Engineer: The target is the YhzD-like protein from Laceyella, with this sequence: MYHMTVYSENGEVLIDQAVEAATDAAAKQEAHRLLQEKGYETKPHRVFHRTGRLVMFKPHQFDTKTSKATI
The starting nanobody, numbered sequentially along its chain, is: QVQLQESGGGLVQAGGSLRLSCAVSGSISSIASTGWYRQAPGKQREFVASIFMDGFLRYRDSVKGRFTISRDNAKNTVYLQMNSLKPEDTAVYYCNAEVVDYETGSAEYEYWGQGTQVTVSS

This is the structural model for those sequences.
Amino acid sequence: MYHMTVYSENGEVLIDQAVEAATDAAAKQEAHRLLQEKGYETKPHRVFHRTGRLVMFKPHQFDTKTSKATI
Amino acid sequence: QVQLQESGGGLVQAGGSLRLSCAVSGSISSIASTGWYRQAPGKQREFVASIFMDGFLRYRDSVKGRFTISRDNAKNTVYLQMNSLKPEDTAVYYCNAEVVDYETGSAEYEYWGQGTQVTVSS
Repeated sequence: MYHMTVYSENGEVLIDQAVEAATDAAAKQEAHRLLQEKGYETKPHRVFHRTGRLVMFKPHQFDTKTSKATI
Repeated sequence: QVQLQESGGGLVQAGGSLRLSCAVSGSISSIASTGWYRQAPGKQREFVASIFMDGFLRYRDSVKGRFTISRDNAKNTVYLQMNSLKPEDTAVYYCNAEVVDYETGSAEYEYWGQGTQVTVSS
């Protein structure tokens, strides 16, 4: 079982749903299909396995004046 | 390659606090998230908390409000502040880092520390 969230640039939740898949590869394929269907490919999104493992990630984009630090 | 080293574990009474540290070194720029998992004897390893490169935070529901994950980028260190500790929080805590291929958006590798023991007595 996988879970997908997709956000607007303002942080609003656009998608928040389970993704039925047996493998990480199948979950990625289904997530990409949903993103394309909705036109959300460039929006921030995350896909997690039920154990917490990250499967897909697109970070929130920010300009150079915003210093959201990474590690 | 990414190396992770945990510290800060120990024995504490119920209601007490501990702060775990995870020092991160190596190919740090590729890390999408750094976080914590825990495993108690005879149980499956479970997610605790993580912090993402864009500042997004995740917590297991049972620790929300008691644990706080944070990051010091100058020291390349991620912290887990654990307050109001309970005996059921007793476990080995593992630092974990997830690497993503940003061209595809796919997670590629995960890295693990060796773990630090947290024991909460009643």

Analyst: Every structure, and every gain, loss or tie, is a computed estimate and not a measurement.

Engineer: The first round changes the binder's Met53 to Leu and Val100 to Gln. Can this variant out-bind the starting design?

Analyst: No, it is predicted to fall far short, with no reliable binding pose. In the starting design, our template, Met53 in CDR2 rests against the target's Phe57 and Thr70, and Val100 in CDR3 meets the same Phe57. Polar glutamine may suit that aromatic ring poorly, but the two changes can't be separated here.

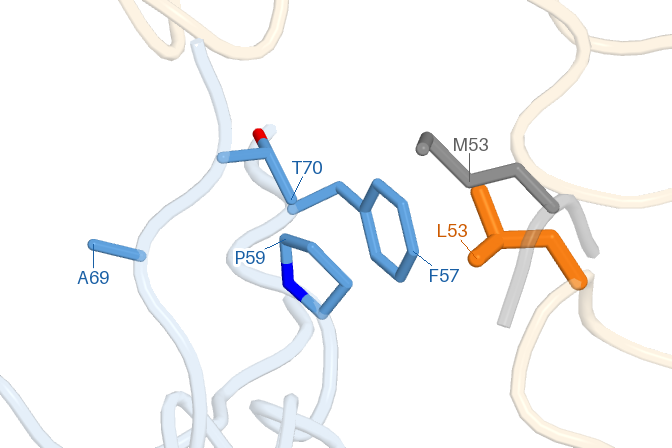
Met53 to Leu near the target's Phe57, Pro59 and Thr70, with the old side chain gray, the new one orange and target residues blue. In every panel, a dashed line is a polar contact in that particular model; the text follows the consensus of the predictions, so the two can differ.

Engineer: Are Ile31 to Pro and Phe56 to Val in the binder tolerated without loss of affinity?

Analyst: Yes, with predicted affinity about unchanged, so the template stays. Neither residue at CDR1 position 31 makes a lasting contact, and Val56 in CDR2 touches the target's Arg46 as phenylalanine does, so the ring seems dispensable. The pose shifts, with the binder's Asp54 trading contact with the target's Phe57 for His60.

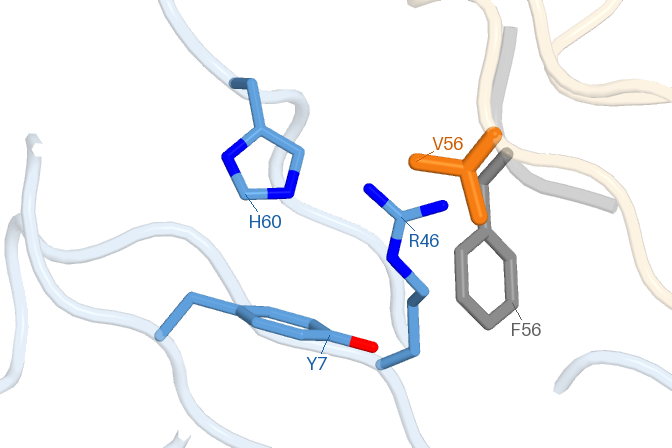
Phe56 to Val near the target's Tyr7, Arg46 and His60.

Engineer: Could Asp54 to Trp give the binder a tighter hold?

Analyst: No, the predicted hold is far looser, and the binder has no dependable placement. This CDR2 aspartate forms a salt bridge with the target's Arg46, hydrogen-bonds to the backbone of His60 and lies against Phe57 and Pro59. Tryptophan removes the charge and adds much bulk, and either could spoil that site.

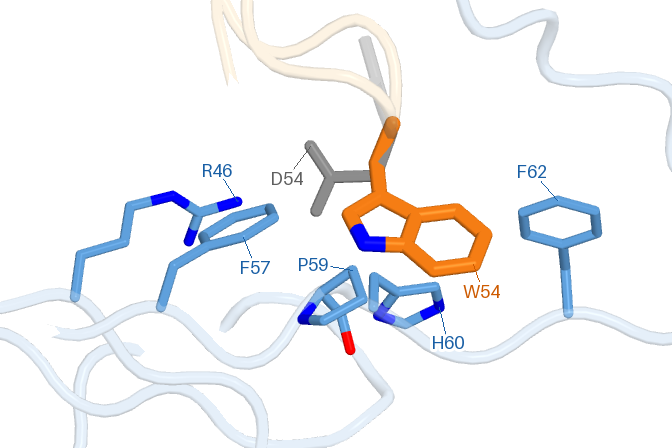
Asp54 to Trp, overlaid on the template's pose, near the target's Arg46, Phe57 and His60.

Engineer: With Tyr102 to Gly and Gly105 to Pro in CDR3, can the binder outdo the template?

Analyst: No, it falls short in the prediction, and its pose is uncertain. Tyr102 has no stable contact in this template, but Gly105 makes a backbone-to-backbone hydrogen bond with Phe57, on a target strand. Proline lacks an amide hydrogen and restricts the backbone, so it may disrupt that pairing, though glycine at 102 could also loosen the loop.

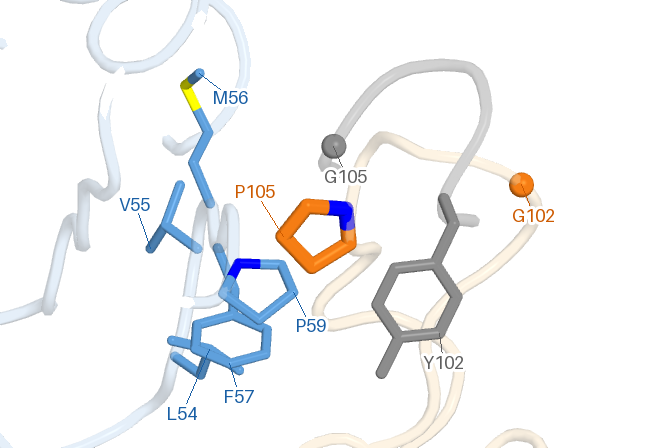
Gly105 to Pro and Tyr102 to Gly, overlaid on the template's pose, near the target's Val55, Met56 and Phe57.

Engineer: Is the binder's Gly105 to Asn tolerated without loss of affinity?

Analyst: Yes, and predicted affinity even improves, making this the new template. Asparagine keeps the backbone bond to the target's Phe57 and also settles against Phe57 and Lys58. The gain probably comes from adding side-chain contact while preserving the backbone pairing.

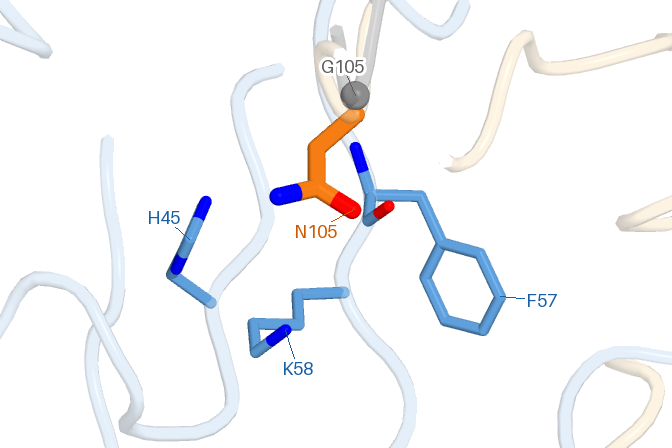
Gly105 to Asn near the target's His45, Phe57 and Lys58.

Engineer: Could Met53 to Leu with Glu98 to Asp tighten the binder's hold?

Analyst: No, the modelled hold stays similar, and the template stands. Leu53 keeps the target's Phe57 and exchanges Ala69 for Pro59 and Ile71. In CDR3, the shorter Asp98 still touches the target's Leu54 but loses glutamate's hydrogen bond to its backbone. Since leucine is acceptable here, Gln100 becomes the likelier culprit in the first round.

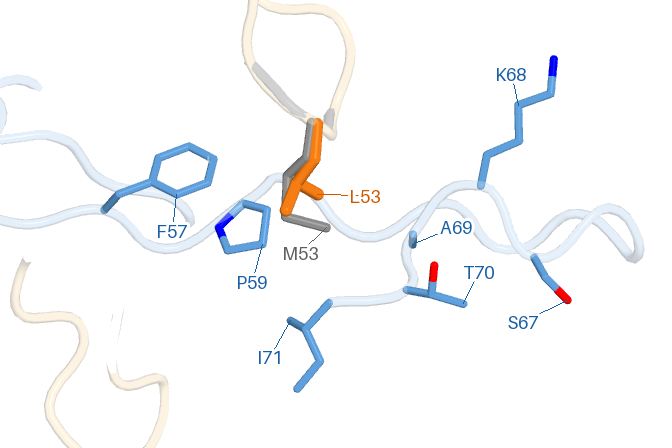
Met53 to Leu near the target's Phe57, Pro59, Ala69 and Ile71.

Engineer: Can a binder with Met53 to His and Asn105 to Val out-bind the template?

Analyst: No, it is expected to bind far more weakly, and no convincing complex emerges. Both original residues touch the target's Phe57, with Met53 also reaching Ala69 and Asn105 reaching Lys58. Histidine brings polarity to a hydrophobic contact, while branched valine may not allow the backbone shape that glycine and asparagine do. Either could be responsible.

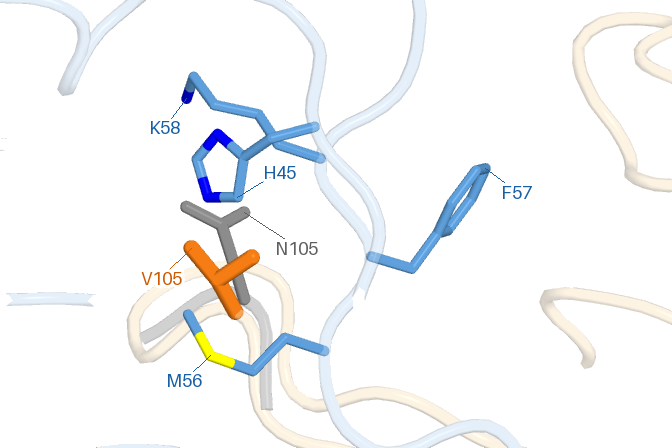
Asn105 to Val near the target's Met56, Phe57 and Lys58.

Engineer: Does the binder tolerate Tyr102 to Asp and Thr104 to Leu in CDR3?

Analyst: No, much of the predicted affinity is lost, along with any trustworthy pose. In this template, Tyr102 lies against the target's Phe57 and Pro59, whereas Thr104 only grazes His32 and Met56. Replacing an aromatic ring with a small charged group on that nonpolar surface seems the likelier cause, but it isn't isolated.

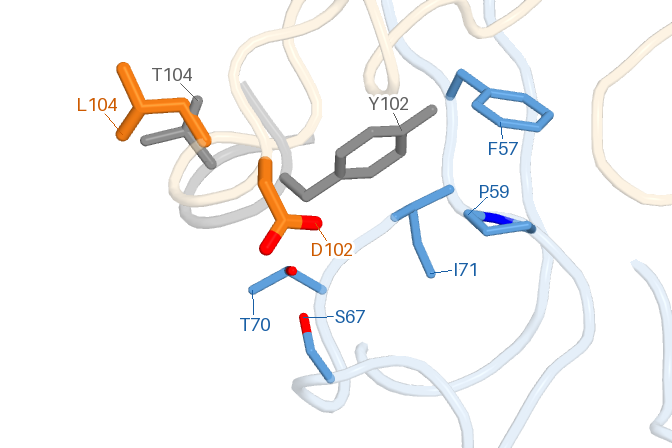
Tyr102 to Asp and Thr104 to Leu near the target's Phe57, Pro59 and Ile71.

Engineer: Could Asp54 to Phe and Glu98 to Phe give the binder a firmer grip?

Analyst: No, the computed grip is far looser, with no settled pose. Phenylalanine can reproduce neither Asp54's bonds to the target's Arg46 and His60 nor Glu98's bond to the target's Leu54 backbone. The result echoes tryptophan at binder position 54, although both changes may contribute.

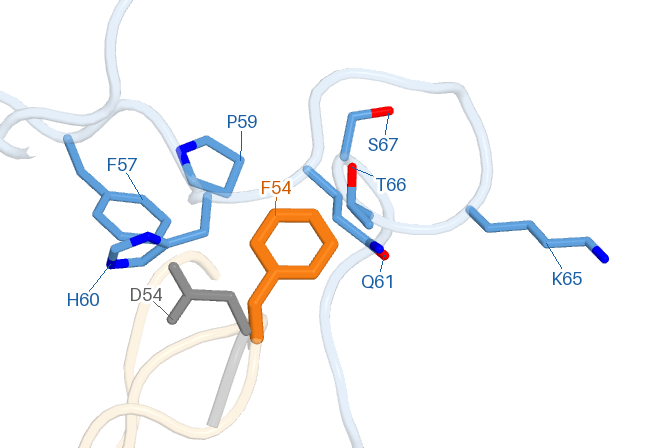
Asp54 to Phe, overlaid on the template's pose, near the target's Phe57, Pro59 and His60.

Engineer: Can the binder beat the template with Glu98 to Asp and Asn105 to Gly?

Analyst: No, it falls far short in the prediction. Asp98 again loses the hydrogen bond to the target's Leu54. Gly105 keeps its backbone bond but gives up side-chain contact with the target's Phe57 and Lys58. A new hydrogen bond from the binder's Ser106 to the target's Lys28 doesn't compensate. Asp98 is tolerated alongside Asn105 and Leu53, so weakening both ends of this CDR3 stretch may be what costs so much.

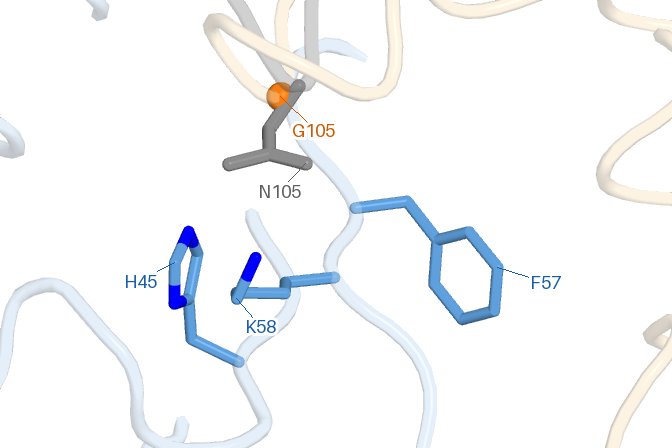
Asn105 to Gly near the target's His45, Phe57 and Lys58.

Engineer: Are Met53 to Val and Phe56 to Glu in CDR2 tolerated without loss of affinity?

Analyst: Yes, and modelled affinity even rises, so both enter the template. Val53 keeps the target's Phe57 and touches Ile71 in place of Ala69. Glu56 retains contact with the target's Arg46 and adds a salt bridge to it, while the binder's Asp54 gains contact with His60. A second acid beside that arginine is an appealing explanation, but valine may share the credit.

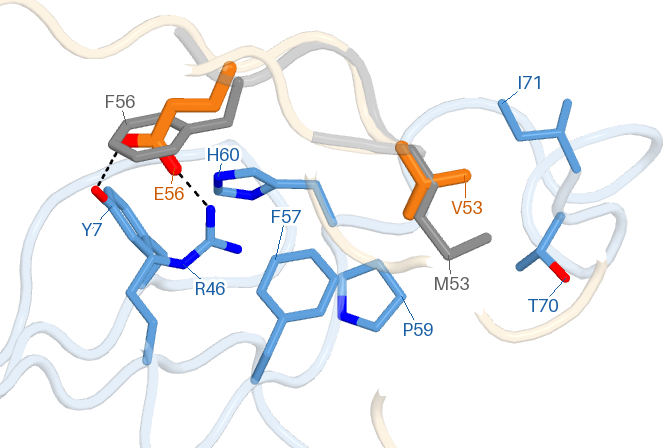
Met53 to Val and Phe56 to Glu near the target's Arg46, Phe57 and Ile71.

Engineer: Could Ala32 to Phe and Glu56 to Asp strengthen the binder's hold?

Analyst: No, the predicted hold is far weaker, and the binder can't be placed reliably. Ala32 in CDR1 sits against the target's Phe57, where a large ring may not fit. Aspartate keeps the charge but may not reach the target's Arg46 as well. Since binder position 56 can manage without a salt bridge, crowding at 32 seems more likely.

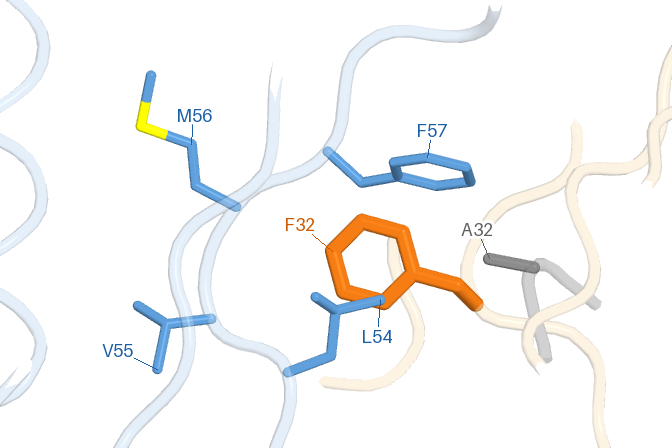
Ala32 to Phe near the target's Leu54, Val55 and Phe57.

Engineer: Can the Ile28 to Thr variant out-bind the template?

Analyst: No, the prediction is about a tie, and isoleucine stays. Neither residue at this CDR1 position keeps a consistent target contact in this comparison, which may be why the added polarity matters little.

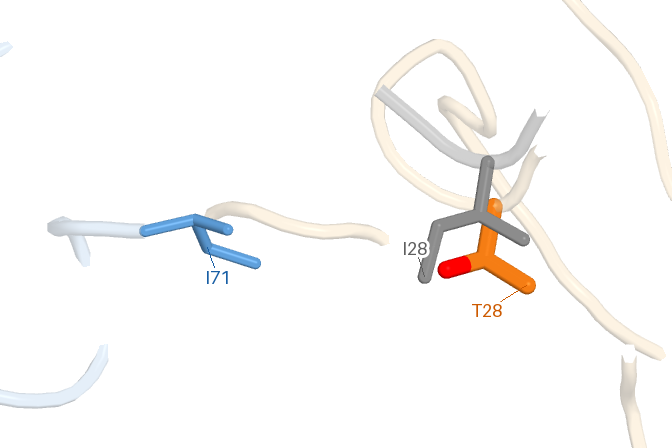
Ile28 to Thr near the target's Ile71.

Engineer: Does the binder keep its affinity with Val99 to Thr and Glu110 to Gln in CDR3?

Analyst: Yes, and predicted affinity even improves, so the template takes both. Position 99 has no persistent target contact before or after, and position 110 only brushes the target's Arg53 either way. The contacts don't explain this gain.

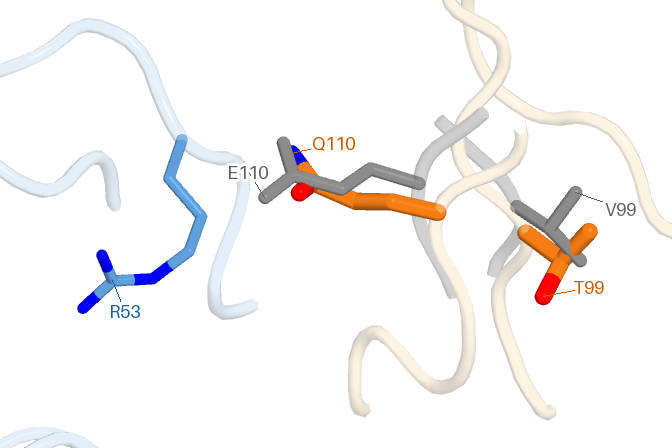
Glu110 to Gln and Val99 to Thr near the target's Arg53.

Engineer: Could changing the binder's Gln110 back to Glu give a tighter hold?

Analyst: No, the computed hold stays similar, and Gln110 remains. Glutamate makes fuller contact with the target's Arg53, but no salt bridge appears. This suggests that the previous gain owes more to Thr99, perhaps through the shape of the loop.

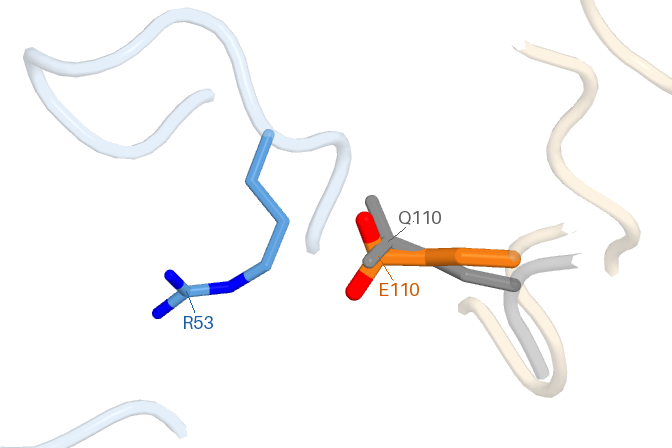
Gln110 to Glu near the target's Arg53.

Engineer: Can the binder surpass the template with Thr34 to Pro and Phe52 to Ile?

Analyst: No, it is predicted to fall far short, with no credible pose. Thr34 in CDR1 only skims the target's Ile71, but Phe52 in CDR2 spans its Phe48, Leu54 and Phe57. Isoleucine may be too small to cover that hydrophobic cluster, and proline could also distort the binder's backbone.

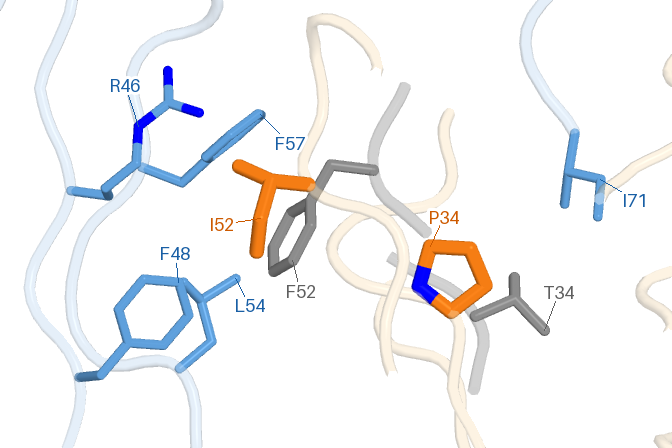
Phe52 to Ile and Thr34 to Pro, overlaid on the template's pose, near the target's Phe48, Leu54 and Phe57.

Engineer: Is the binder's Arg58 to Ile tolerated without loss of affinity?

Analyst: No, predicted affinity drops. Both residues at this CDR2 position touch the target's Phe48, so the contacts alone don't account for it. Arginine's reach, or its positive charge beside an aromatic ring, may offer something isoleucine cannot.

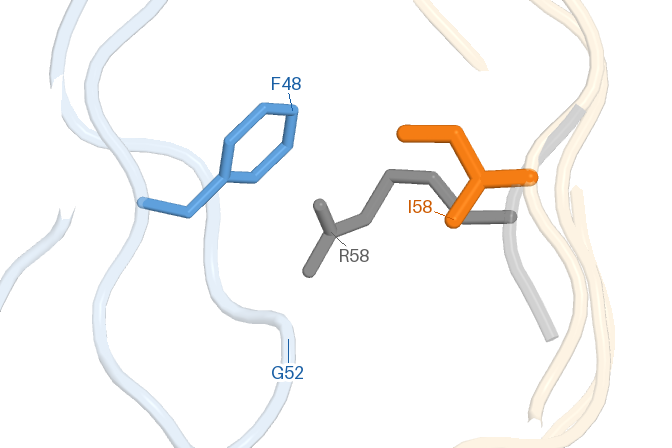
Arg58 to Ile near the target's Phe48 and Gly52.

Engineer: Could Glu98 to Trp give the binder a tighter hold?

Analyst: No, the modelled hold is far looser. Tryptophan touches the target's Leu54 and adds Arg53, but the hydrogen bond to the Leu54 backbone disappears, and the binder's Asn105 no longer rests against the target's Phe57. Asp98 can lose that bond and still tie when paired with Leu53, so bulk disturbing CDR3 probably adds to the damage.

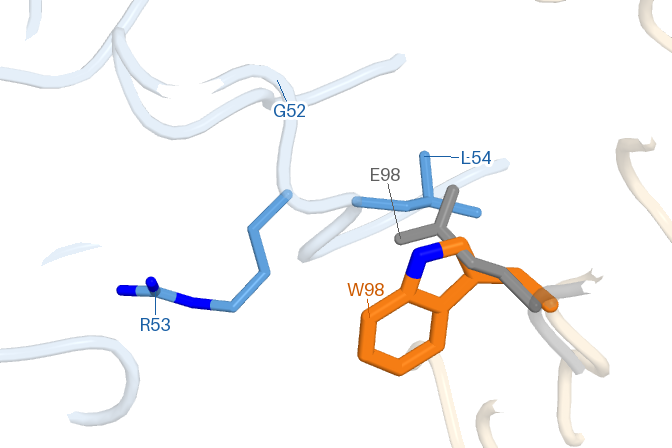
Glu98 to Trp near the target's Gly52, Arg53 and Leu54.

Engineer: Which design comes out best overall?

Analyst: The one carrying Met53 to Val, Phe56 to Glu, Val99 to Thr, Gly105 to Asn and Glu110 to Gln. It is predicted to bind far better than the starting design, with a confidently modelled interface. Its sequence is: QVQLQESGGGLVQAGGSLRLSCAVSGSISSIASTGWYRQAPGKQREFVASIFVDGELRYRDSVKGRFTISRDNAKNTVYLQMNSLKPEDTAVYYCNAETVDYETNSAEYQYWGQGTQVTVSS

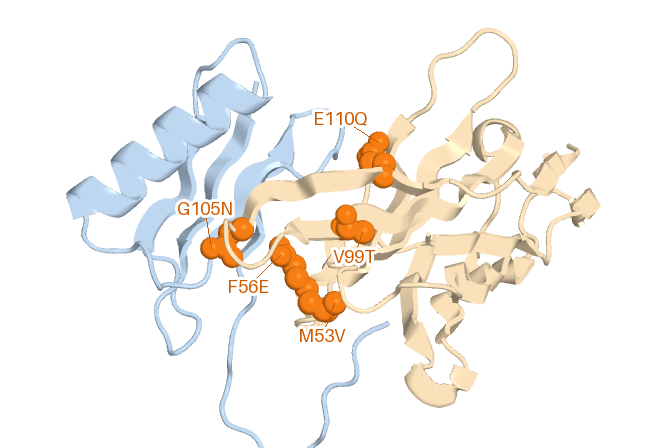
The final complex, with the target pale blue, the binder pale orange and side chains that differ from the start as orange spheres.

Engineer: What does this target want from a binder?

Analyst: The predictions favor nonpolar cover around the target's Phe57, supplied by the binder's small Ala32, aliphatic Val53 and Val100, and aromatic Phe52 and Tyr102. Phe52 also covers the target's Phe48 and Leu54, with the binder's Arg58 preferred over isoleucine beside Phe48. Much of the evidence for the nonpolar positions comes from paired changes, so their individual needs are less certain.

They also favor acids facing the target's Arg46, with Asp54 as the binder's main anchor and Glu56 as a second partner. In CDR3, Asn105 and Ala107 pair with the target's backbone at Phe57 and Val55, asparagine adds side-chain contact, and Glu98 hydrogen-bonds to the target's Leu54 backbone.

The clearest things to avoid in the binder are large aromatics at 54 or 98. More tentatively, avoid bulk at 32, a smaller residue at 52, polar replacements at 53, 100 or 102, and proline or valine at 105.